The starting design was a 125-residue nanobody that found no reliable modelled position on its target, a bacterial response regulatory domain-containing protein. Every structure and binding outcome described here was computed rather than measured.

Target sequence: MAKVLLVESDEGTRYLYKVAITFQRIDVEEAENLGQAIELLKRDKYDLVLFDIMTEDFDNLNIFDELKKAKDGIPVVIVSDLKNSSAMKHASILGACDYLVKSENTIGDIIKRVRSIVDDKAKA

Starting nanobody: QVQLVETGGGLVQTGGSLRLSCKASGRSISNYIMGWFRQAPGKERDFVAKISPSGGLTTYADSVKGRFTISRDNASNMVYLLMNNLKPEDTAVYYCAARSYGFRPIERESTADYWGQGTQVTVSS

Structure prediction before any mutation:
């Protein structure tokens, strides 16, 4: 069964994502922040990281370098309220698989993207 | 297997425009990072543009920023490159490329999983 690492600081939003992911028969492990996510990546195997970024301060974060150090090659999908921002440009340069703006994507749309990616990985 | 076929190349005057198309078959490209590369005579294949699976992320080489636009239509399995204000330096064979997800810059040729056969673009003075 595919396993997703969900990184989301807001408890309510994290619960909604967890329920939606689990409904699609995908195992989910939760992290509240990057530090927890890195520790979990070191301990277990994941097929995808779904990262809900609530702030736009990417300039001071080594988020993708730290994720790469913990698990090279894992797909990272960014979800954010931010559109046409330095965050989007930074995510693209650092190699995020995709960036989904919340105003343009329902939870269903996001989870459909997640399921599609993990299904393709399983075929490989 | 993904097969990629480019069309829309041709001869155009400096300052002109062309739109390249890349038709994918064999599999849906909806989960692929798609890109365009080009190879001028006697040169290495260079990155032009890339677009994430949803279209939410686009990246361009500095030499084409503001002039070229990459887009995709996942429903029709198509990727496009709109090229405006063409210059003689843009003369090259243009290749469509597909890469599956992961932490890898698509800007390098070695990171693409599938390549098209290319379409010639020639910009005359």
């Amino acid at each position: 069964m595919a396993k997703v690492l969900l990184v989301e600081s807001d408890e309510g939003t994290r619960y909604l994502y967890k329920v939606a992911i689990t409904f699609q028969r995908i195992d989910v492990e939760e992290a509240e922040n990057l530090g927890q996510a890195i520790e979990l990546l070191k301990r277990d195997k994941y097929d995808l990281v779904l990262f809900d970024i609530m702030t736009e301060d990417f300039d001071n974060l080594n988020i993708f370098d730290e994720l790469k150090k913990a698990k090279d090659g894992i797909p990272v999908v960014i979800v954010s309220d931010l559109k046409n921002s330095s965050a989007m440009k930074h995510a693209s340069i650092l190699g995020a698989c995709d960036y989904l703006v919340k105003s343009e994507n329902t939870i269903g749309d996001i989870i459909k993207r997640v399921r599609s990616i993990v299904d393709d990985k399983a075929k490989a | 297997q993904v097969q990629l076929v480019e069309t829309g190349g041709g001869l155009v005057q400096t300052g002109g425009s062309l739109r390249l198309s890349c038709k994918a078959s064999g599999r849906s490209i909806s989960n692929y990072i798609m890109g365009w590369f080009r190879q001028a005579p006697g040169k290495e294949r260079d990155f032009v543009a890339k677009i994430s699976p949803s279209g939410g992320l686009t990246t361009y080489a500095d030499s084409v920023k503001g002039r070229f636009t990459i887009s995709r239509d996942n429903a029709s399995n198509m990727v496009y490159l709109l090229m405006n204000n063409l210059k003689p330096e843009d003369t090259a064979v243009y290749y469509c490329a597909a890469r599956s997800y992961g932490f890898r810059p698509i800007e390098r040729e070695s990171t693409a999983d599938y390549w098209g056969q290319g379409t010639q673009v020639t910009v005359s003075s």

Each variant was made from, and compared with, the best design up to that point, called the template. Substitutions were always in the binder, and residues are numbered sequentially along each chain, not by an antibody scheme.

## Position 58

Thr58 to Ile altered a CDR2 residue whose partners, without a settled pose, were unknown. Where this substitution was made, predicted affinity climbed, and the variant became the template. The binder now took up a definable position, yet Ile58 had no lasting contact with the target, so its own contacts did not explain the gain.

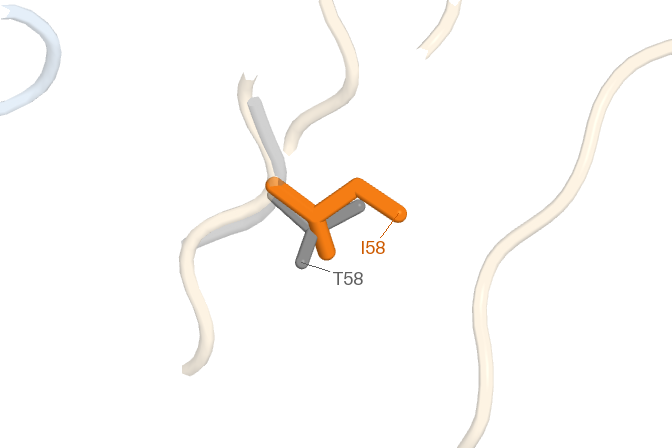
Thr58 to Ile, with the old side chain gray and the new one orange; target residues, blue in close-ups, are here too distant to draw. In every panel, a dashed line is a polar contact in that particular model; only those that persist from model to model count as bonds in the text.

## Positions 53, 57 and 101

Pro53 to Arg and Leu57 to Tyr in CDR2 accompanied Tyr101 to His in CDR3. On the target, the proline had rested against Cys97 and Asp98, and the leucine against Met88, Ser92, Asp98 and Tyr99. The tyrosine had touched target Pro75, Cys97, Ile117 and Lys121, hydrogen-bonding to the lysine's backbone.

Predicted binding went down sharply, and the template was kept. No dependable pose remained. Larger side chains may have crowded the CDR2 contact, though no single substitution could be blamed.

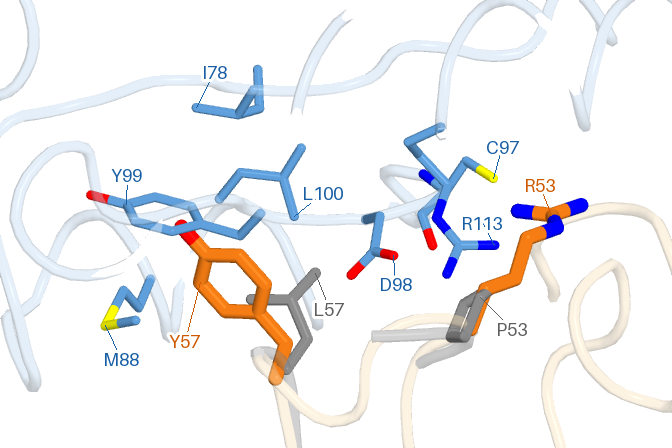
Leu57 to Tyr and Pro53 to Arg, laid onto the earlier pose, near target Met88, Cys97, Asp98 and Tyr99.

## Positions 102 and 111

Gly102 to Leu was paired with Thr111 to Asp, both in CDR3. The glycine had only grazed target Gly73, Ile74, Pro75 and Gly95, while the threonine had no regular partner. Against the template, computed binding was judged better, and both substitutions were carried forward. Leu102 lay against target Gly73 and Pro75, whereas Asp111 stayed unengaged. Added nonpolar packing was a plausible cause, although it was not tested alone.

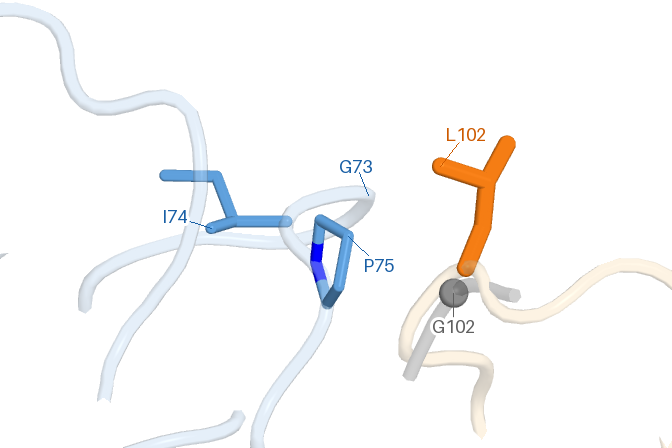
Gly102 to Leu beside target Gly73, Ile74 and Pro75.

## Positions 52 and 103

Ser52 to His came with Phe103 to Tyr. The CDR2 serine had hydrogen-bonded to target Asp98. The CDR3 phenylalanine had touched target Lys68, Val76 and Gly95, with backbone-to-backbone hydrogen bonds to Gly73 and Ile74.

Bearing these substitutions, the binder was predicted to bind less strongly, and neither was kept. Its placement became uncertain. Histidine may have been too bulky to replace a small hydroxyl beside the aspartate, or the tyrosine's added hydroxyl may have fitted poorly.

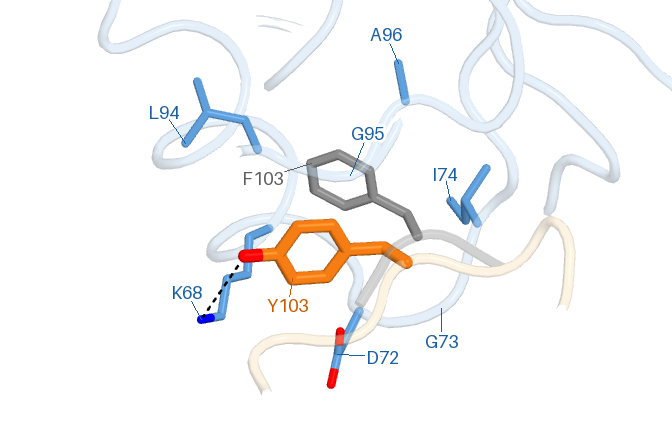
Phe103 to Tyr among target residues including Lys68, Gly73, Ile74 and Gly95.

## Positions 31, 33 and 56

Asn31 to Ile and Ile33 to Ala in CDR1 were combined with Gly56 to Asn in CDR2. Asn31 had hydrogen-bonded to target Arg113 and Ser116 and touched Ile117. Ile33 had brushed target Ala96 and Cys97, and Gly56 had skimmed target Met88, Asp98 and Tyr99.

In the model, this variant engaged the target more strongly than the template did, and replaced it. Ile31 leaned on target Ser116, and Ala33 had no consistent partner. Asn56 met target Met88 and hydrogen-bonded to the Tyr99 backbone, as binder Ser54 now did too. Bonding to this strand may have outweighed the losses, which included a salt bridge from binder Arg27 to target Asp120, but the credit could not be apportioned.

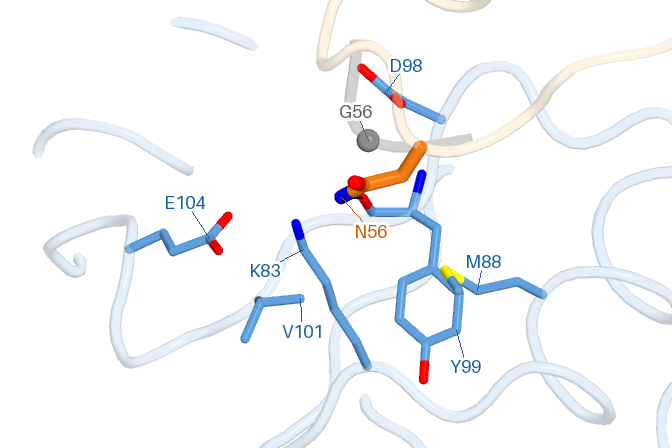
Gly56 to Asn with target residues including Met88, Asp98 and Tyr99.

## Positions 53, 57 and 103

Pro53 to Thr, Leu57 to Ile and Phe103 to Val were made together. On the target, the proline had contacted Asp98; the leucine Met88, Ala91, Ala96, Asp98 and Tyr99; and the phenylalanine Gly73, Ile74, Pro75 and Lys121.

In silico, the combination looked like a major downgrade, and it was dropped. Thr53 met target Arg113 instead, Ile57 lost target Met88 and Ala96 while gaining Ser92, and Val103 retained only target Pro75 and Lys121. All three replacements branch close to the backbone, which may have suited these surfaces poorly despite the retained nonpolar character of isoleucine and valine.

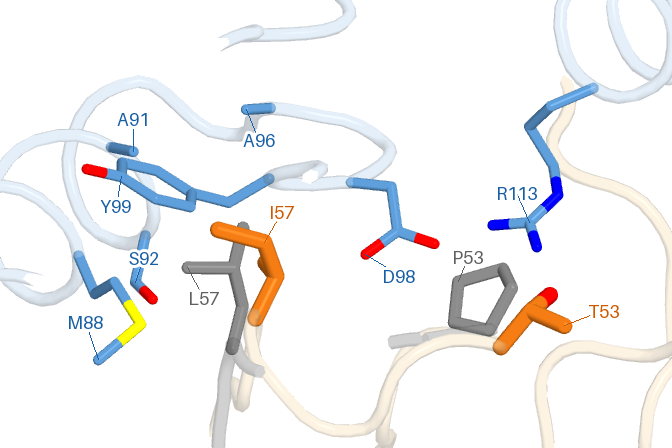
Leu57 to Ile and Pro53 to Thr near target Met88, Ala91, Asp98, Tyr99 and Arg113.

## Position 101

Tyr101 to Glu removed a ring that had lain against Ser116 and Ile117 on a target helix. With this substitution, expected affinity rose, giving a new template. Glu101 itself scarcely reached target Asp120, but the binder shifted. The Leu102 backbone hydrogen-bonded to that aspartate, and Phe103 moved from target Pro75 onto Arg113 and Ser116. The benefit probably came from this repositioning of its neighbours.

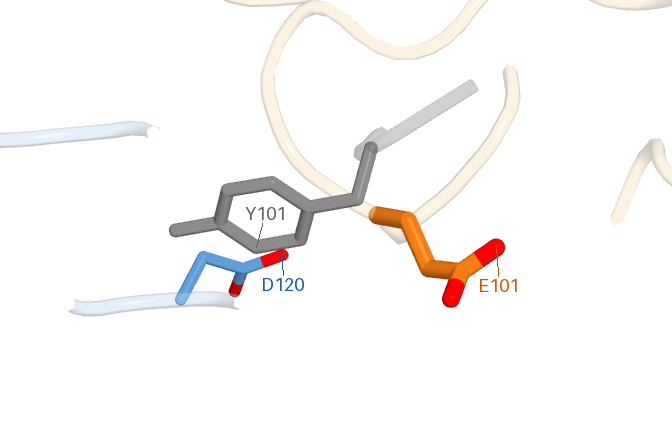
Tyr101 to Glu near target Asp120, with the old binder laid onto the new pose.

## Positions 54, 102 and 106

This variant combined Ser54 to Asn, Leu102 to Gly and Ile106 to Thr. The serine had hydrogen-bonded to target Asp98 and the Tyr99 backbone, the leucine had held target Asp120, and the CDR3 isoleucine had no persistent contact.

Modelled binding fell steeply, so the template stood. The variant could not be placed reliably, perhaps because the strand and helix attachments were disturbed at once.

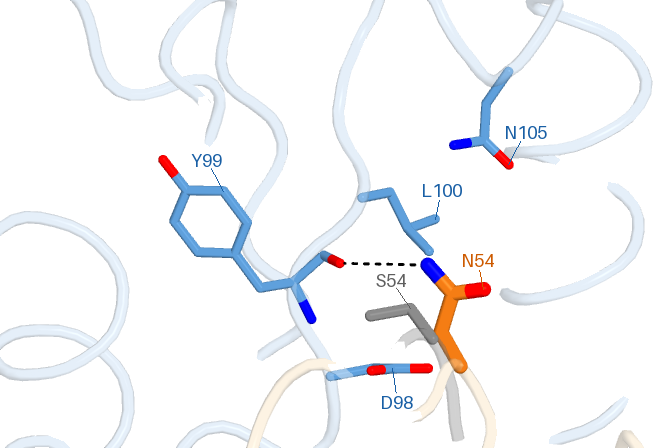
Ser54 to Asn beside target Asp98, Tyr99, Leu100 and Asn105.

## Position 105

Pro105 to Asp replaced a CDR3 residue that had sat against Gly95 in a target loop. Compared with the template, its predicted binding was judged far worse, and it was discarded. Asp105 found no stable partner, and the pose shifted, separating binder Leu57 from target Ala91 and bringing binder Arg27 near the like-charged target Lys123. Proline's rigid ring had probably both shaped the loop and supplied a nonpolar contact.

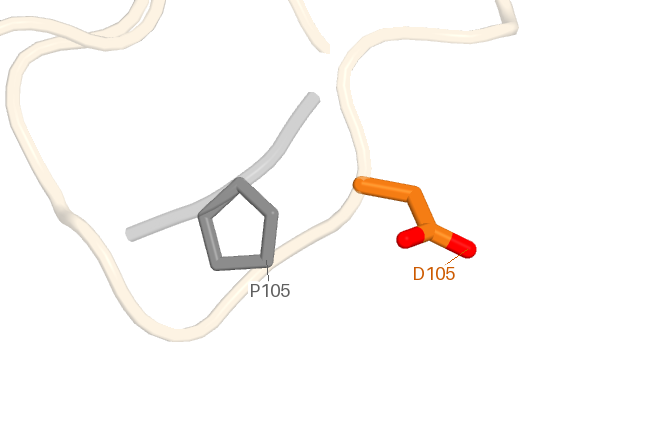
Pro105 to Asp, with the old binder laid onto the new pose and no target residue near enough to draw.

## Positions 102, 103 and 104

Leu102 to Asn, Phe103 to Ser and Arg104 to Asp changed a continuous stretch of CDR3. On the target, the leucine had engaged Asp120, the phenylalanine Arg113, Ser116 and Ile117, and the arginine Pro75.

So substituted, the binder was expected to bind much less strongly, and was set aside. In a shifted pose, Asn102 only brushed target Ile117 and Asp120, Ser103 moved to target Gly73 and Pro75, and Asp104 disengaged. These polar replacements likely offered too little packing surface, though their effects were not separated.

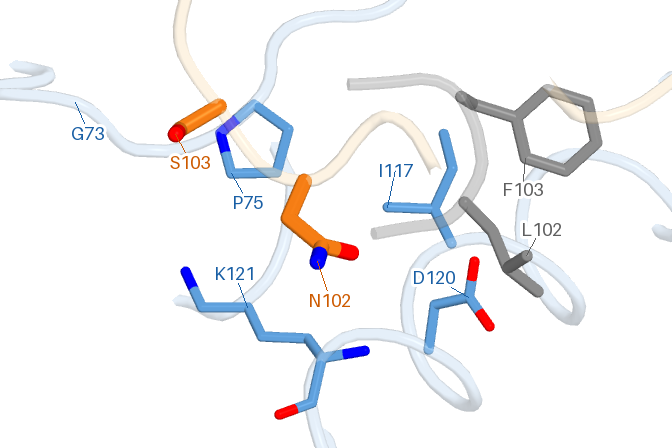
Phe103 to Ser and Leu102 to Asn near target Gly73, Pro75, Ile117 and Asp120, with the old binder laid onto the new pose.

## Position 100

Ser100 to Arg lengthened a CDR3 side chain that had no sustained target contact. The variant was computed to engage the target far less strongly than the template did, and was not adopted. Arg100 formed a salt bridge with target Asp120, but the Leu102 backbone lost its hydrogen bond to that residue, and binder Leu57 and Phe103 each lost some packing. The new charge pair apparently cost more in existing contacts than it returned.

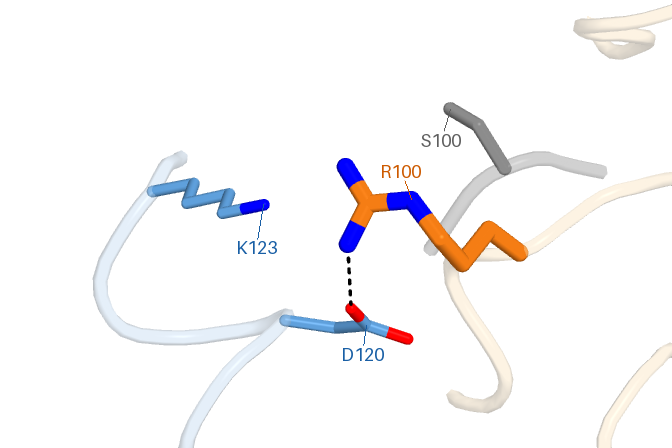
Ser100 to Arg near target Asp120 and Lys123, with the old binder laid onto the new pose.

## Positions 50, 53 and 57

Lys50 to Thr, Pro53 to Tyr and Leu57 to Phe all lay in CDR2. The lysine had no steady partner, the proline had lightly touched target Cys97, Asp98 and Arg113, and the leucine had covered the patch around target Met88, Ala91 and Tyr99.

Checked computationally, this looked like a severe step down, and the template remained. No credible pose emerged. The aromatic rings may have been too large for this close approach, although neither was isolated here.

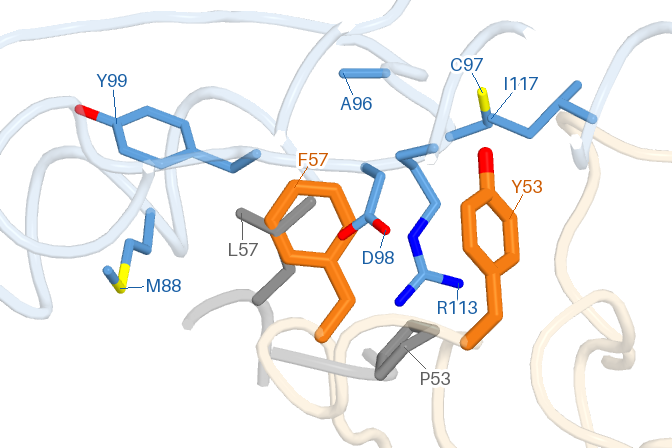
Leu57 to Phe and Pro53 to Tyr near target Met88, Cys97, Asp98, Tyr99 and Arg113.

## Position 104

Arg104 to Ser shortened the side chain resting on target Pro75. Where this was done, predicted affinity dropped a long way, and arginine was retained. Ser104 made no lasting contact, and binder Phe103 left target Arg113, Ser116 and Ile117. Arginine's long chain may have supplied packing against the proline ring that neither serine nor the earlier aspartate could reach.

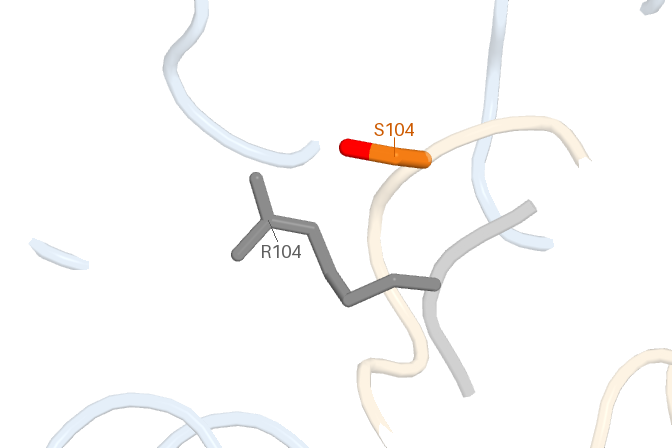
Arg104 to Ser, with the old binder laid onto the new pose and no target residue within drawing distance.

## Position 32

Tyr32 to His changed a CDR1 residue without a regular target partner. Computed binding went up, and this variant became the template. His32 likewise made no steady contact. However, Leu102 gained target Ser116 and Ile117, while Phe103 gave up those residues and Arg113 and regained target Pro75. The effect was presumably indirect, perhaps through the way CDR1 supported CDR3.

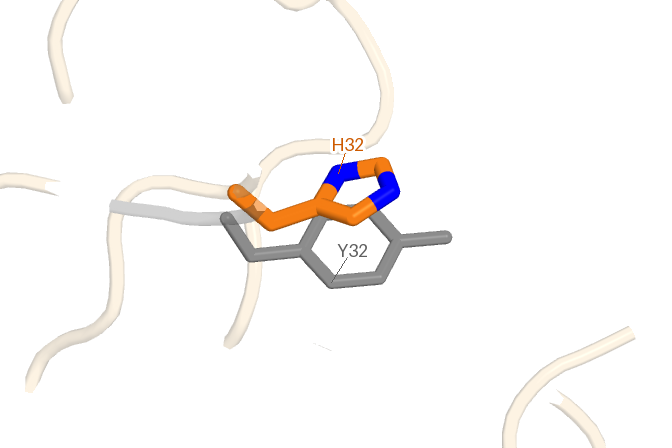
Tyr32 to His, with no target residue close enough to show.

## Positions 99, 100 and 102

Arg99 to Leu, Ser100 to Arg and Leu102 to Gly were combined in CDR3. Arg99 had been unengaged and Ser100 had grazed target Asp120. Leu102 had covered target Ser116, Ile117 and Asp120, its backbone bonded to the aspartate.

Set against the template, modelled binding was judged much worse, and nothing was carried forward. The pose moved, leaving Leu99 without a partner, Arg100 just reaching target Asp120 and Gly102 skimming target Gly95 and Cys97. Loss of the leucine's packing was a likely contributor, but Arg100 had already been unfavorable alone.

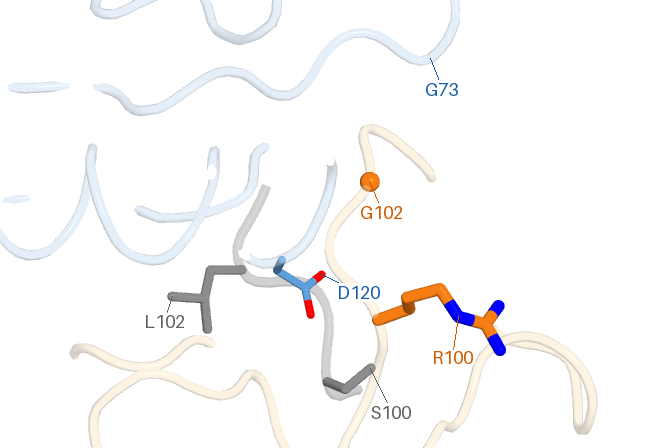
Leu102 to Gly and Ser100 to Arg near target Gly73 and Asp120, with the old binder laid onto the new pose.

## Position 53

Pro53 to Phe exchanged the small ring lying against target Asp98 for an aromatic one. Carrying it, the binder was predicted to bind far less strongly, and proline stayed. Phe53 contacted target Arg113 instead, as threonine had. Since variants with small and large replacements all fared badly, proline's backbone constraint may have mattered as well as its compactness.

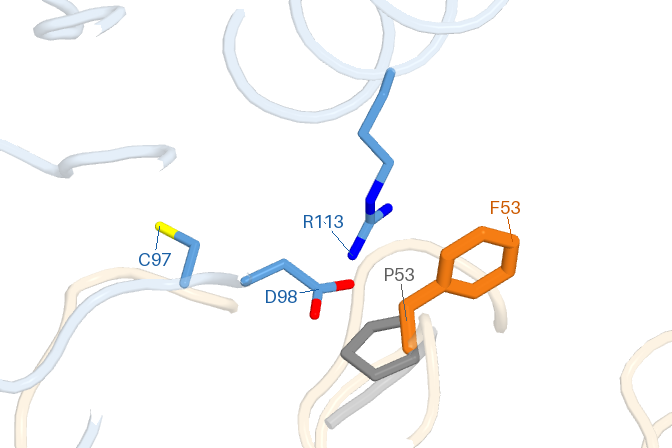
Pro53 to Phe beside target Cys97, Asp98 and Arg113.

## The resulting design and the target's preferences

The best design was the template established by Tyr32 to His. It also carried Asn31 to Ile, Ile33 to Ala, Gly56 to Asn, Thr58 to Ile, Tyr101 to Glu, Gly102 to Leu and Thr111 to Asp. Its predicted binding was far better than that of the starting design, and its interface was modelled with confidence.

Final nanobody: QVQLVETGGGLVQTGGSLRLSCKASGRSISIHAMGWFRQAPGKERDFVAKISPSGNLITYADSVKGRFTISRDNASNMVYLLMNNLKPEDTAVYYCAARSELFRPIERESDADYWGQGTQVTVSS

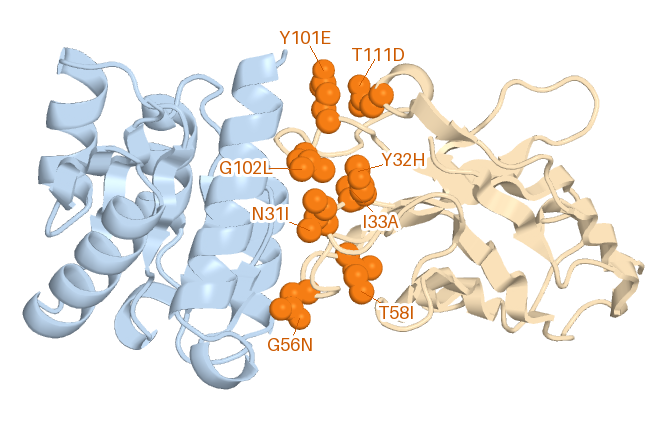
The whole final complex, with the target pale blue, the binder pale orange and side chains differing from the start as orange spheres.

The predictions favored a close-fitting CDR2 against target Asp98 and Tyr99. Small hydroxyl side chains at binder 52 and 54 bonded to the aspartate, with Pro53 resting against it, while Ser54 and Asn56 bonded to the tyrosine's backbone. Leucine at 57 covered the largely nonpolar patch around target Met88, Ala91 and Ala96. Binder Thr59 added a hydrogen bond to target Ser92, and Ile31 in CDR1 leaned on target Arg113.

In CDR3, they favored substantial nonpolar side chains: Leu102 on target Ser116, Ile117 and Asp120, with its backbone bonded to the aspartate, and Phe103 against target Pro75, Asp120, Lys121 and Ala124. Single substitutions supported keeping binder Pro53, Arg104 and Pro105, and preferring Glu101 and His32 to tyrosine, although of these only Pro53 was a steady contact in the final interface.

The predictions disfavored replacing either proline, shortening Arg104 or placing arginine at 100, even when it made a salt bridge. Less certainly, because the evidence came from combined substitutions, they also argued against enlarging Ser52 or Ser54, reshaping Leu57, or putting small or polar side chains at 102 and 103.